# Designing an antibody interface against RlpA

A glutamate on a helix of the target, a septal ring lytic transglycosylase RlpA family lipoprotein from Nitriliruptoria, is met by both chains of the starting antibody Fv. Nothing here is measured in the laboratory: structures and binding effects alike are computational predictions.

Target sequence: MPRPGRQDNTGRGGSARVRGRRTACGTVFDPAELTLASRELKCGTRVRITGPTAASVDATVTDWAPAEWTGRRFDLSQATFESIHHLGAGVIDVTVTVRD

Starting design: VH: EVQLQESGPSLVKPSQTLSLTCSVTGDSITNGKWSWIRKFPGNKLEYMGYINSGGTTVYHPSLKSRISITRDTSKNQYYLQLNSVTTEDTATYYCASLIKGVWGAGTTVTVSS VL: DIVLTQSPATLSVTPGDSVSLSCRASQSIGDVLHWYQQKSHESPRLLIKYASYSASGIPSRFSGSGSGTDFTLSINSVETEDFGMYFCQQRYGYIYTFGGGTKLEIK

Co-folded model of the target and the binder:
Amino acid sequence: MPRPGRQDNTGRGGSARVRGRRTACGTVFDPAELTLASRELKCGTRVRITGPTAASVDATVTDWAPAEWTGRRFDLSQATFESIHHLGAGVIDVTVTVRD
Amino acid sequence: EVQLQESGPSLVKPSQTLSLTCSVTGDSITNGKWSWIRKFPGNKLEYMGYINSGGTTVYHPSLKSRISITRDTSKNQYYLQLNSVTTEDTATYYCASLIKGVWGAGTTVTVSS
Amino acid sequence: DIVLTQSPATLSVTPGDSVSLSCRASQSIGDVLHWYQQKSHESPRLLIKYASYSASGIPSRFSGSGSGTDFTLSINSVETEDFGMYFCQQRYGYIYTFGGGTKLEIK
Repeated sequence: MPRPGRQDNTGRGGSARVRGRRTACGTVFDPAELTLASRELKCGTRVRITGPTAASVDATVTDWAPAEWTGRRFDLSQATFESIHHLGAGVIDVTVTVRD
Repeated sequence: EVQLQESGPSLVKPSQTLSLTCSVTGDSITNGKWSWIRKFPGNKLEYMGYINSGGTTVYHPSLKSRISITRDTSKNQYYLQLNSVTTEDTATYYCASLIKGVWGAGTTVTVSS
Repeated sequence: DIVLTQSPATLSVTPGDSVSLSCRASQSIGDVLHWYQQKSHESPRLLIKYASYSASGIPSRFSGSGSGTDFTLSINSVETEDFGMYFCQQRYGYIYTFGGGTKLEIK
């Protein structure tokens, strides 16, 4: 089921330590890289993410999350989020499509 | 590697429309967010606005009545139009992908009779 | 608009000095604050992204800190090529803004 749901920016925001954290896929998290976390998609999957204003961006799955209790299906890096909506919105609805 | 290049006239008369082109190579303008920024004499930067991958634009409120940002996806170019210019619009104009940290070289436009 | 206030406006230093440049936002912007260097007749060069993350290829003598409303760019042991303008930029709001700049010049 490649079609996505809501996306929340808050899971990956804003601390100086974030650069050094390793992801579930074994990469080092960088908020400026075009990345996302997914419970469903495999590490390294290339996707196109479309936001509420029909803006889109290509990104790579690099982490497992967010937890289901959060109500979010995806967490986007700050750069990925900013590509499709302003960061001040916090949480937006997105559609994630696997790229061929 | 992503590269941006501005082109257009270096001199525009007051009350005319300033028209600039940004040519993008190394990435598609249907991906991400594409900006226009200008630097005034005196080293002040102003963010003018952007066009996103879906063609939606956002403009600085002070320019909203005069500015238009458009694109041609088949040429991988996006454009700036600024209507009714005055000498206060004299500046160096940059196109940029701010998220990728890439700027064009800039083009200086003088508004003078 | 989110206003960014940079201080000082001008900073005169000798190569080898260490300096700090301030940027203060009119409202909280989290860590969505970027620093640029601009030398005469060049385009802006990204130095620091998201308050504290070094851009690719930037010398380690440049570092950034802060969150919320108060941000600092630090240059440890200024080199002759570092003289020029420094701008902060926020990308939190629906429209982006720049600070007024700090000019770093040789004493």

Residues are numbered sequentially along each chain, without an antibody numbering scheme. The glutamate, target E82, forms a salt bridge with light R91 and hydrogen bonds with light Y50 and Y96, while heavy K33 bonds to its backbone. Each mutant is built on, and compared with, the best design so far, called the working design.

1. Light Y94D replaces a CDR-L3 tyrosine that rests against target H86. The mutant is predicted to bind about as tightly, so the working design stays. The aspartate still lies against the histidine, suggesting that this contact does not require an aromatic ring.

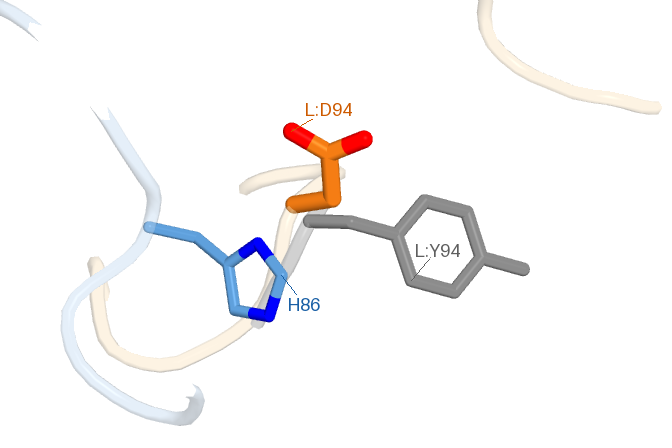
Light Y94D beside target H86, with the old side chain gray, the new one orange and target residues blue. Only one of the repeated predictions is pictured each time, with dashes for its possible hydrogen bonds; the discussion ignores those that don't recur across predictions.

2. Heavy G32Q changes a CDR-H1 glycine whose backbone bonds to that of target S56, and heavy I99N changes a CDR-H3 isoleucine packed against target A79, E82 and S83. Expected affinity is essentially unchanged, and neither is kept. The glutamine grazes target L34 and S83, while the asparagine only skims the isoleucine's partners. These looser contacts do not explain the neutral result.

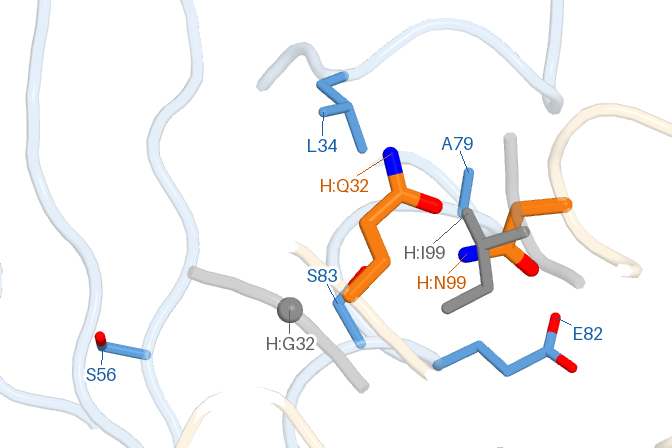
Heavy I99N and G32Q with target L34, S56, A79, E82 and S83.

3. Light S54E puts an acid at a CDR-L2 position with no consistent target contact. The predicted stability of the complex stays about the same, and the serine remains. The glutamate forms a salt bridge with target R19, but the cost of drawing both charges out of water may cancel the gain.

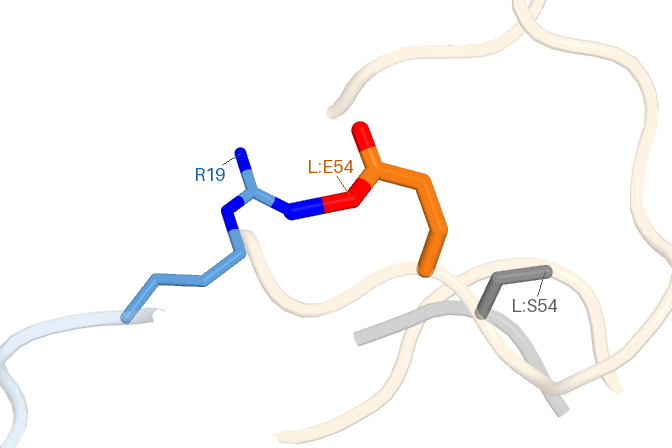
Light S54E with target R19.

4. Light S52D alters a nearby serine that brushes target R19. The mutation is expected to leave affinity much as it is and is not adopted. The aspartate pairs with target R17 and R19, so salt bridges to these arginines appear to be worth little.

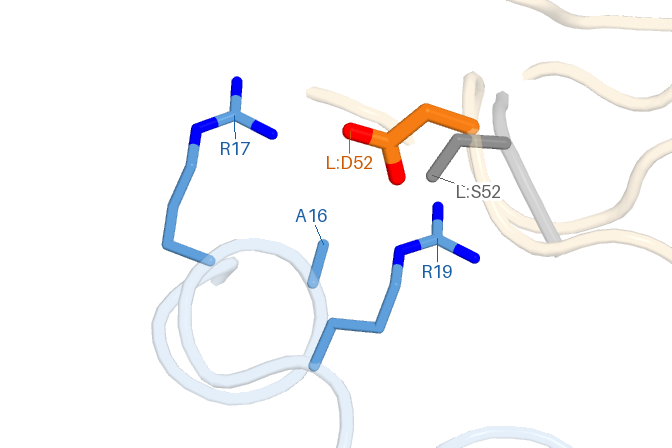
Light S52D with target A16, R17 and R19.

5. Heavy I99L reshapes the side chain lying on target A79, E82 and S83, while light K49R replaces a framework lysine resting on target A32. Together they are predicted to stabilize the complex, and the mutant becomes the working design. The leucine packs against target E82 and S83, and the arginine keeps the alanine contact while adding a salt bridge to target D30. Either a better fit on the helix or the charge pair could be responsible, since neither mutation is tested alone.

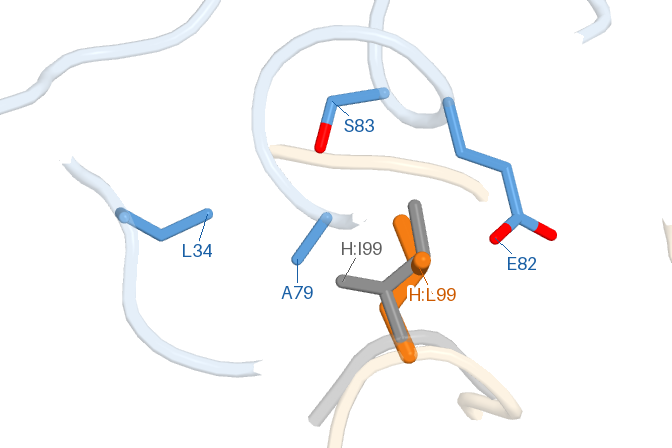
Heavy I99L with target L34, A79, E82 and S83.

6. Heavy S53L replaces a CDR-H2 serine hydrogen-bonded to the backbone of target S56, and light Y94K replaces a tyrosine now only grazing target H86. This mutant is predicted to bind more weakly and is set aside. Both new side chains pack against those same partners, but the serine's bond is gone. Heavy N52 also loses its packing on target A55, and heavy T56 its bond to the backbone of target T53. Gains between heavy N31 and target D58, and between light Y96 and target E82, apparently do not compensate. Disturbance of CDR-H2 is a plausible cause, though the lysine may contribute.

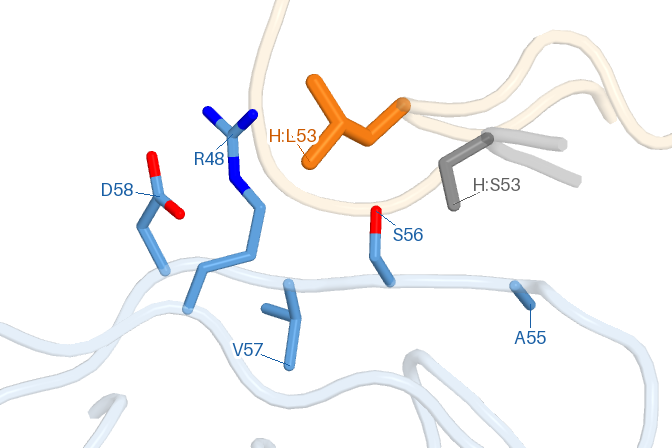
Heavy S53L with target R48, A55, S56, V57 and D58.

7. Heavy S53T adds a methyl group to the serine bonded to target S56, and light V32E puts a charge in place of a CDR-L1 valine packed against target L87. The pair is expected to reduce affinity greatly and is discarded. No reliable model of the complex emerges, so the new contacts are unknown. A carboxylate beside leucine is probably costly, and threonine might crowd the target strand.

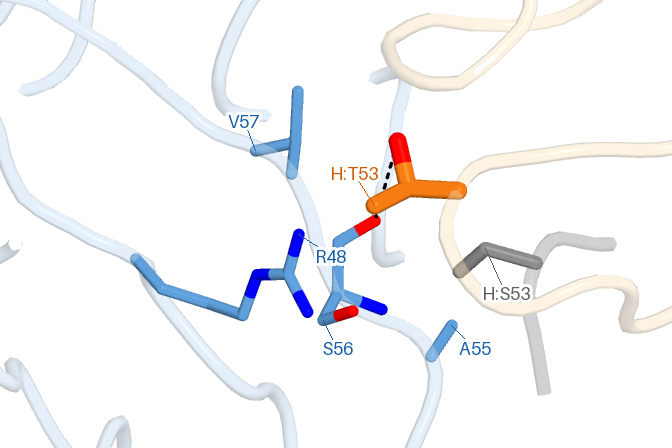
Heavy S53T with target R48, A55, S56 and V57.

8. Heavy S53E changes the same backbone-bonding serine, while light Y50V replaces a CDR-L2 tyrosine that lies across target P31, A32 and Q78 and hydrogen-bonds to target E82. The mutant is predicted to bind far more weakly, and the working design stands. The antibody cannot be placed on the target with confidence. Valine lacks both the ring and the hydroxyl of tyrosine, which could explain the loss, as could a long, charged side chain against the strand.

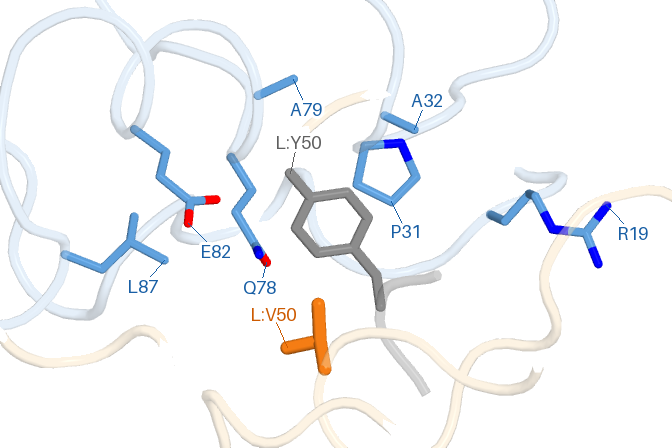
Light Y50V with target P31, A32, Q78 and E82.

9. In CDR-H2, heavy N52D changes an asparagine packed against target A55, and heavy G54A changes a glycine that just reaches target A54 and A55. The combination is expected to enhance affinity, and both mutations enter the working design. The new alanine settles against target A54, the aspartate makes only glancing contact with target T53 and A55, and heavy T56 loses its bond to the backbone of target T53. The added methyl may fill a small nonpolar gap, although its effect cannot be separated from that of the aspartate.

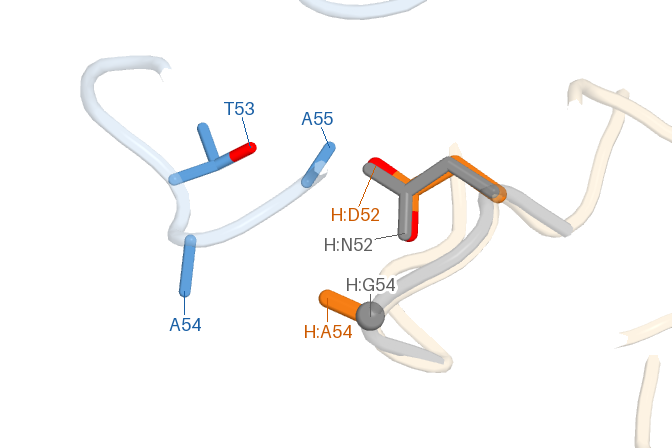
Heavy G54A and N52D with target T53, A54 and A55.

10. Light Y50N replaces the tyrosine contacting target P31, A32, Q78 and E82, and light G93E replaces a CDR-L3 glycine at the edge of target H86. These mutations are predicted to destabilize the complex severely and are dropped. The asparagine bonds only to target Q78, the glutamate stays marginal, the antibody shifts, and light Y92 no longer packs against target L87. Loss of the ring's broad support is the likelier cause, but the added charge is not excluded.

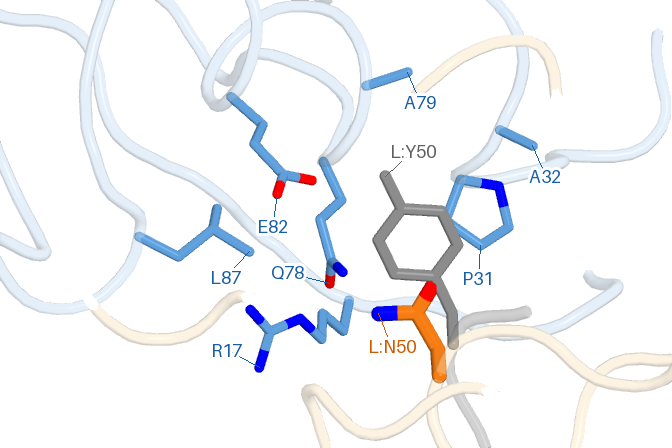
Light Y50N with target P31, A32, Q78, E82 and L87.

11. Light Y53D replaces a CDR-L2 tyrosine that covers target R19, D30 and P31 and bonds to the backbone of target G20. With it, light Y96F removes the hydroxyl from a CDR-L3 tyrosine now in faint contact with target E82. Weaker binding is predicted, so both tyrosines stay. The aspartate still meets target R19 and P31, but loses the hydrogen bond and sits near the like charge of target D30. The phenylalanine remains peripheral, and light Y92 loses its packing on target L87. Repulsion between the aspartates probably contributes.

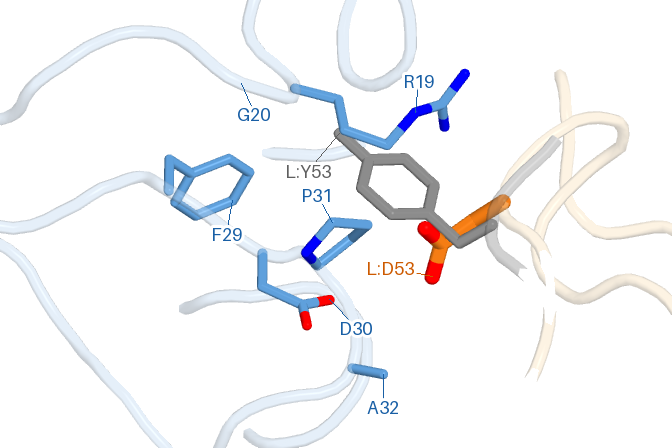
Light Y53D with target R19, G20, D30 and P31.

12. Light Y92F takes the hydroxyl from a CDR-L3 tyrosine that rests on target L87 and G88 and shares a backbone hydrogen bond with the latter. No appreciable change in affinity is expected, and the tyrosine is retained. Phenylalanine preserves all these contacts, which suggests that the ring and main chain do the work.

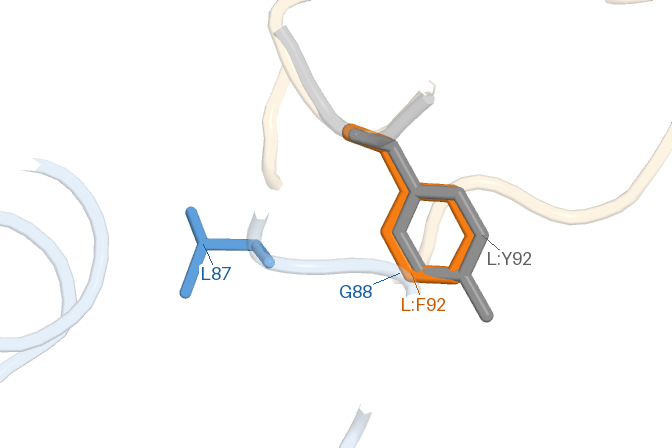
Light Y92F with target L87 and G88.

13. Heavy T56V alters a CDR-H2 threonine that skims target T53, while light Y50T replaces the tyrosine spanning target P31, A32 and Q78 and bonded to target E82. The mutant is predicted to bind more weakly and is not carried forward. The valine remains marginal, the new threonine packs only against target Q78, and light Y92 loses its packing on target L87. Shrinking light Y50 again seems costly, although here too it has a partner mutation.

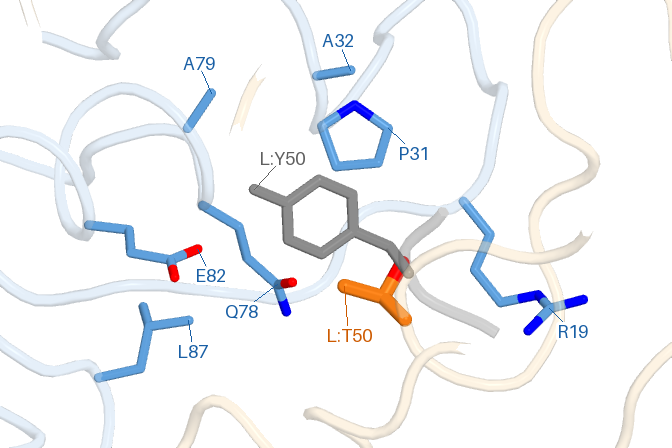
Light Y50T with target P31, A32, Q78, E82 and L87.

14. Light V32A trims the valine that lies against target L87. This single mutation is predicted to stabilize the complex and joins the working design. The alanine itself hardly meets the leucine, but light Y92 gains a hydrogen bond from its backbone to that of target L87. The smaller side chain probably lets the two main chains approach more closely.

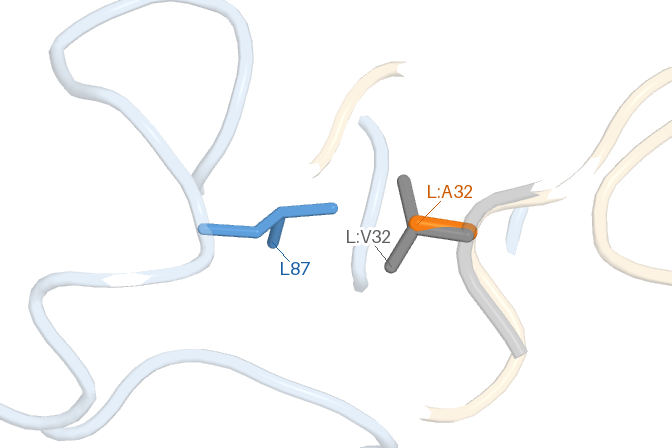
Light V32A with target L87.

15. Heavy L99P replaces the leucine packed against target A79, E82 and S83, and light R49K reverts the arginine that pairs with target D30 and rests on target A32. The two are expected to reduce affinity, and neither is kept. The lysine maintains both of the arginine's contacts, whereas the proline retains only target E82. Heavy A54 loses its packing on target A55, while heavy N31 and light Y50 gain bonds to the backbones of target D58 and A79, respectively. Proline's reduced coverage of the helix, or its constraint on the loop, is the more likely cause.

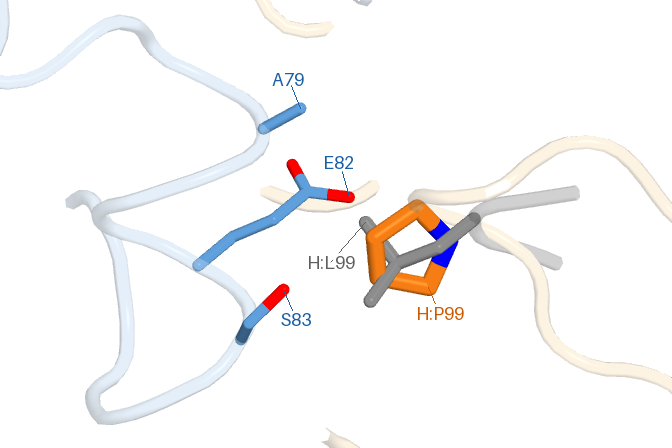
Heavy L99P with target A79, E82 and S83.

The best design overall is mutant 14, which carries heavy N52D, G54A and I99L with light V32A and K49R. It is predicted to bind far more tightly than the starting design, and its interface is modelled with confidence.

Final design: VH: EVQLQESGPSLVKPSQTLSLTCSVTGDSITNGKWSWIRKFPGNKLEYMGYIDSAGTTVYHPSLKSRISITRDTSKNQYYLQLNSVTTEDTATYYCASLLKGVWGAGTTVTVSS VL: DIVLTQSPATLSVTPGDSVSLSCRASQSIGDALHWYQQKSHESPRLLIRYASYSASGIPSRFSGSGSGTDFTLSINSVETEDFGMYFCQQRYGYIYTFGGGTKLEIK

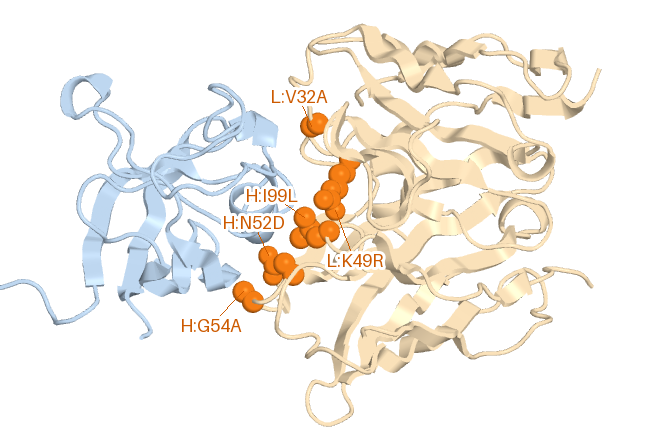
The final complex, with the target pale blue, the binder pale orange and side chains that differ from the start as orange spheres.

The predictions favor a binder that surrounds target E82 and its helix, with a positive charge at light 91, a hydrogen bond from heavy K33, a leucine at heavy 99 and light D31 bonded to target Q78. Tyrosine is favored at light 50, where it links the helix to the loop at target P31. That loop also suits an aromatic ring at light 53 and a basic side chain at light 49, facing target D30.

Where the chains come close, the predictions favor small residues: serine at heavy 53 to bond to the target strand, alanine at heavy 54 together with aspartate at heavy 52, and alanine at light 32, with an aromatic residue at light 92 lying along target L87 and G88. Extra salt bridges to target R17 and R19 bring no predicted benefit. On the evidence of paired mutations, the changes to avoid are a small side chain at light 50, a larger one at heavy 53, an acid at light 32 or 53, and proline at heavy 99.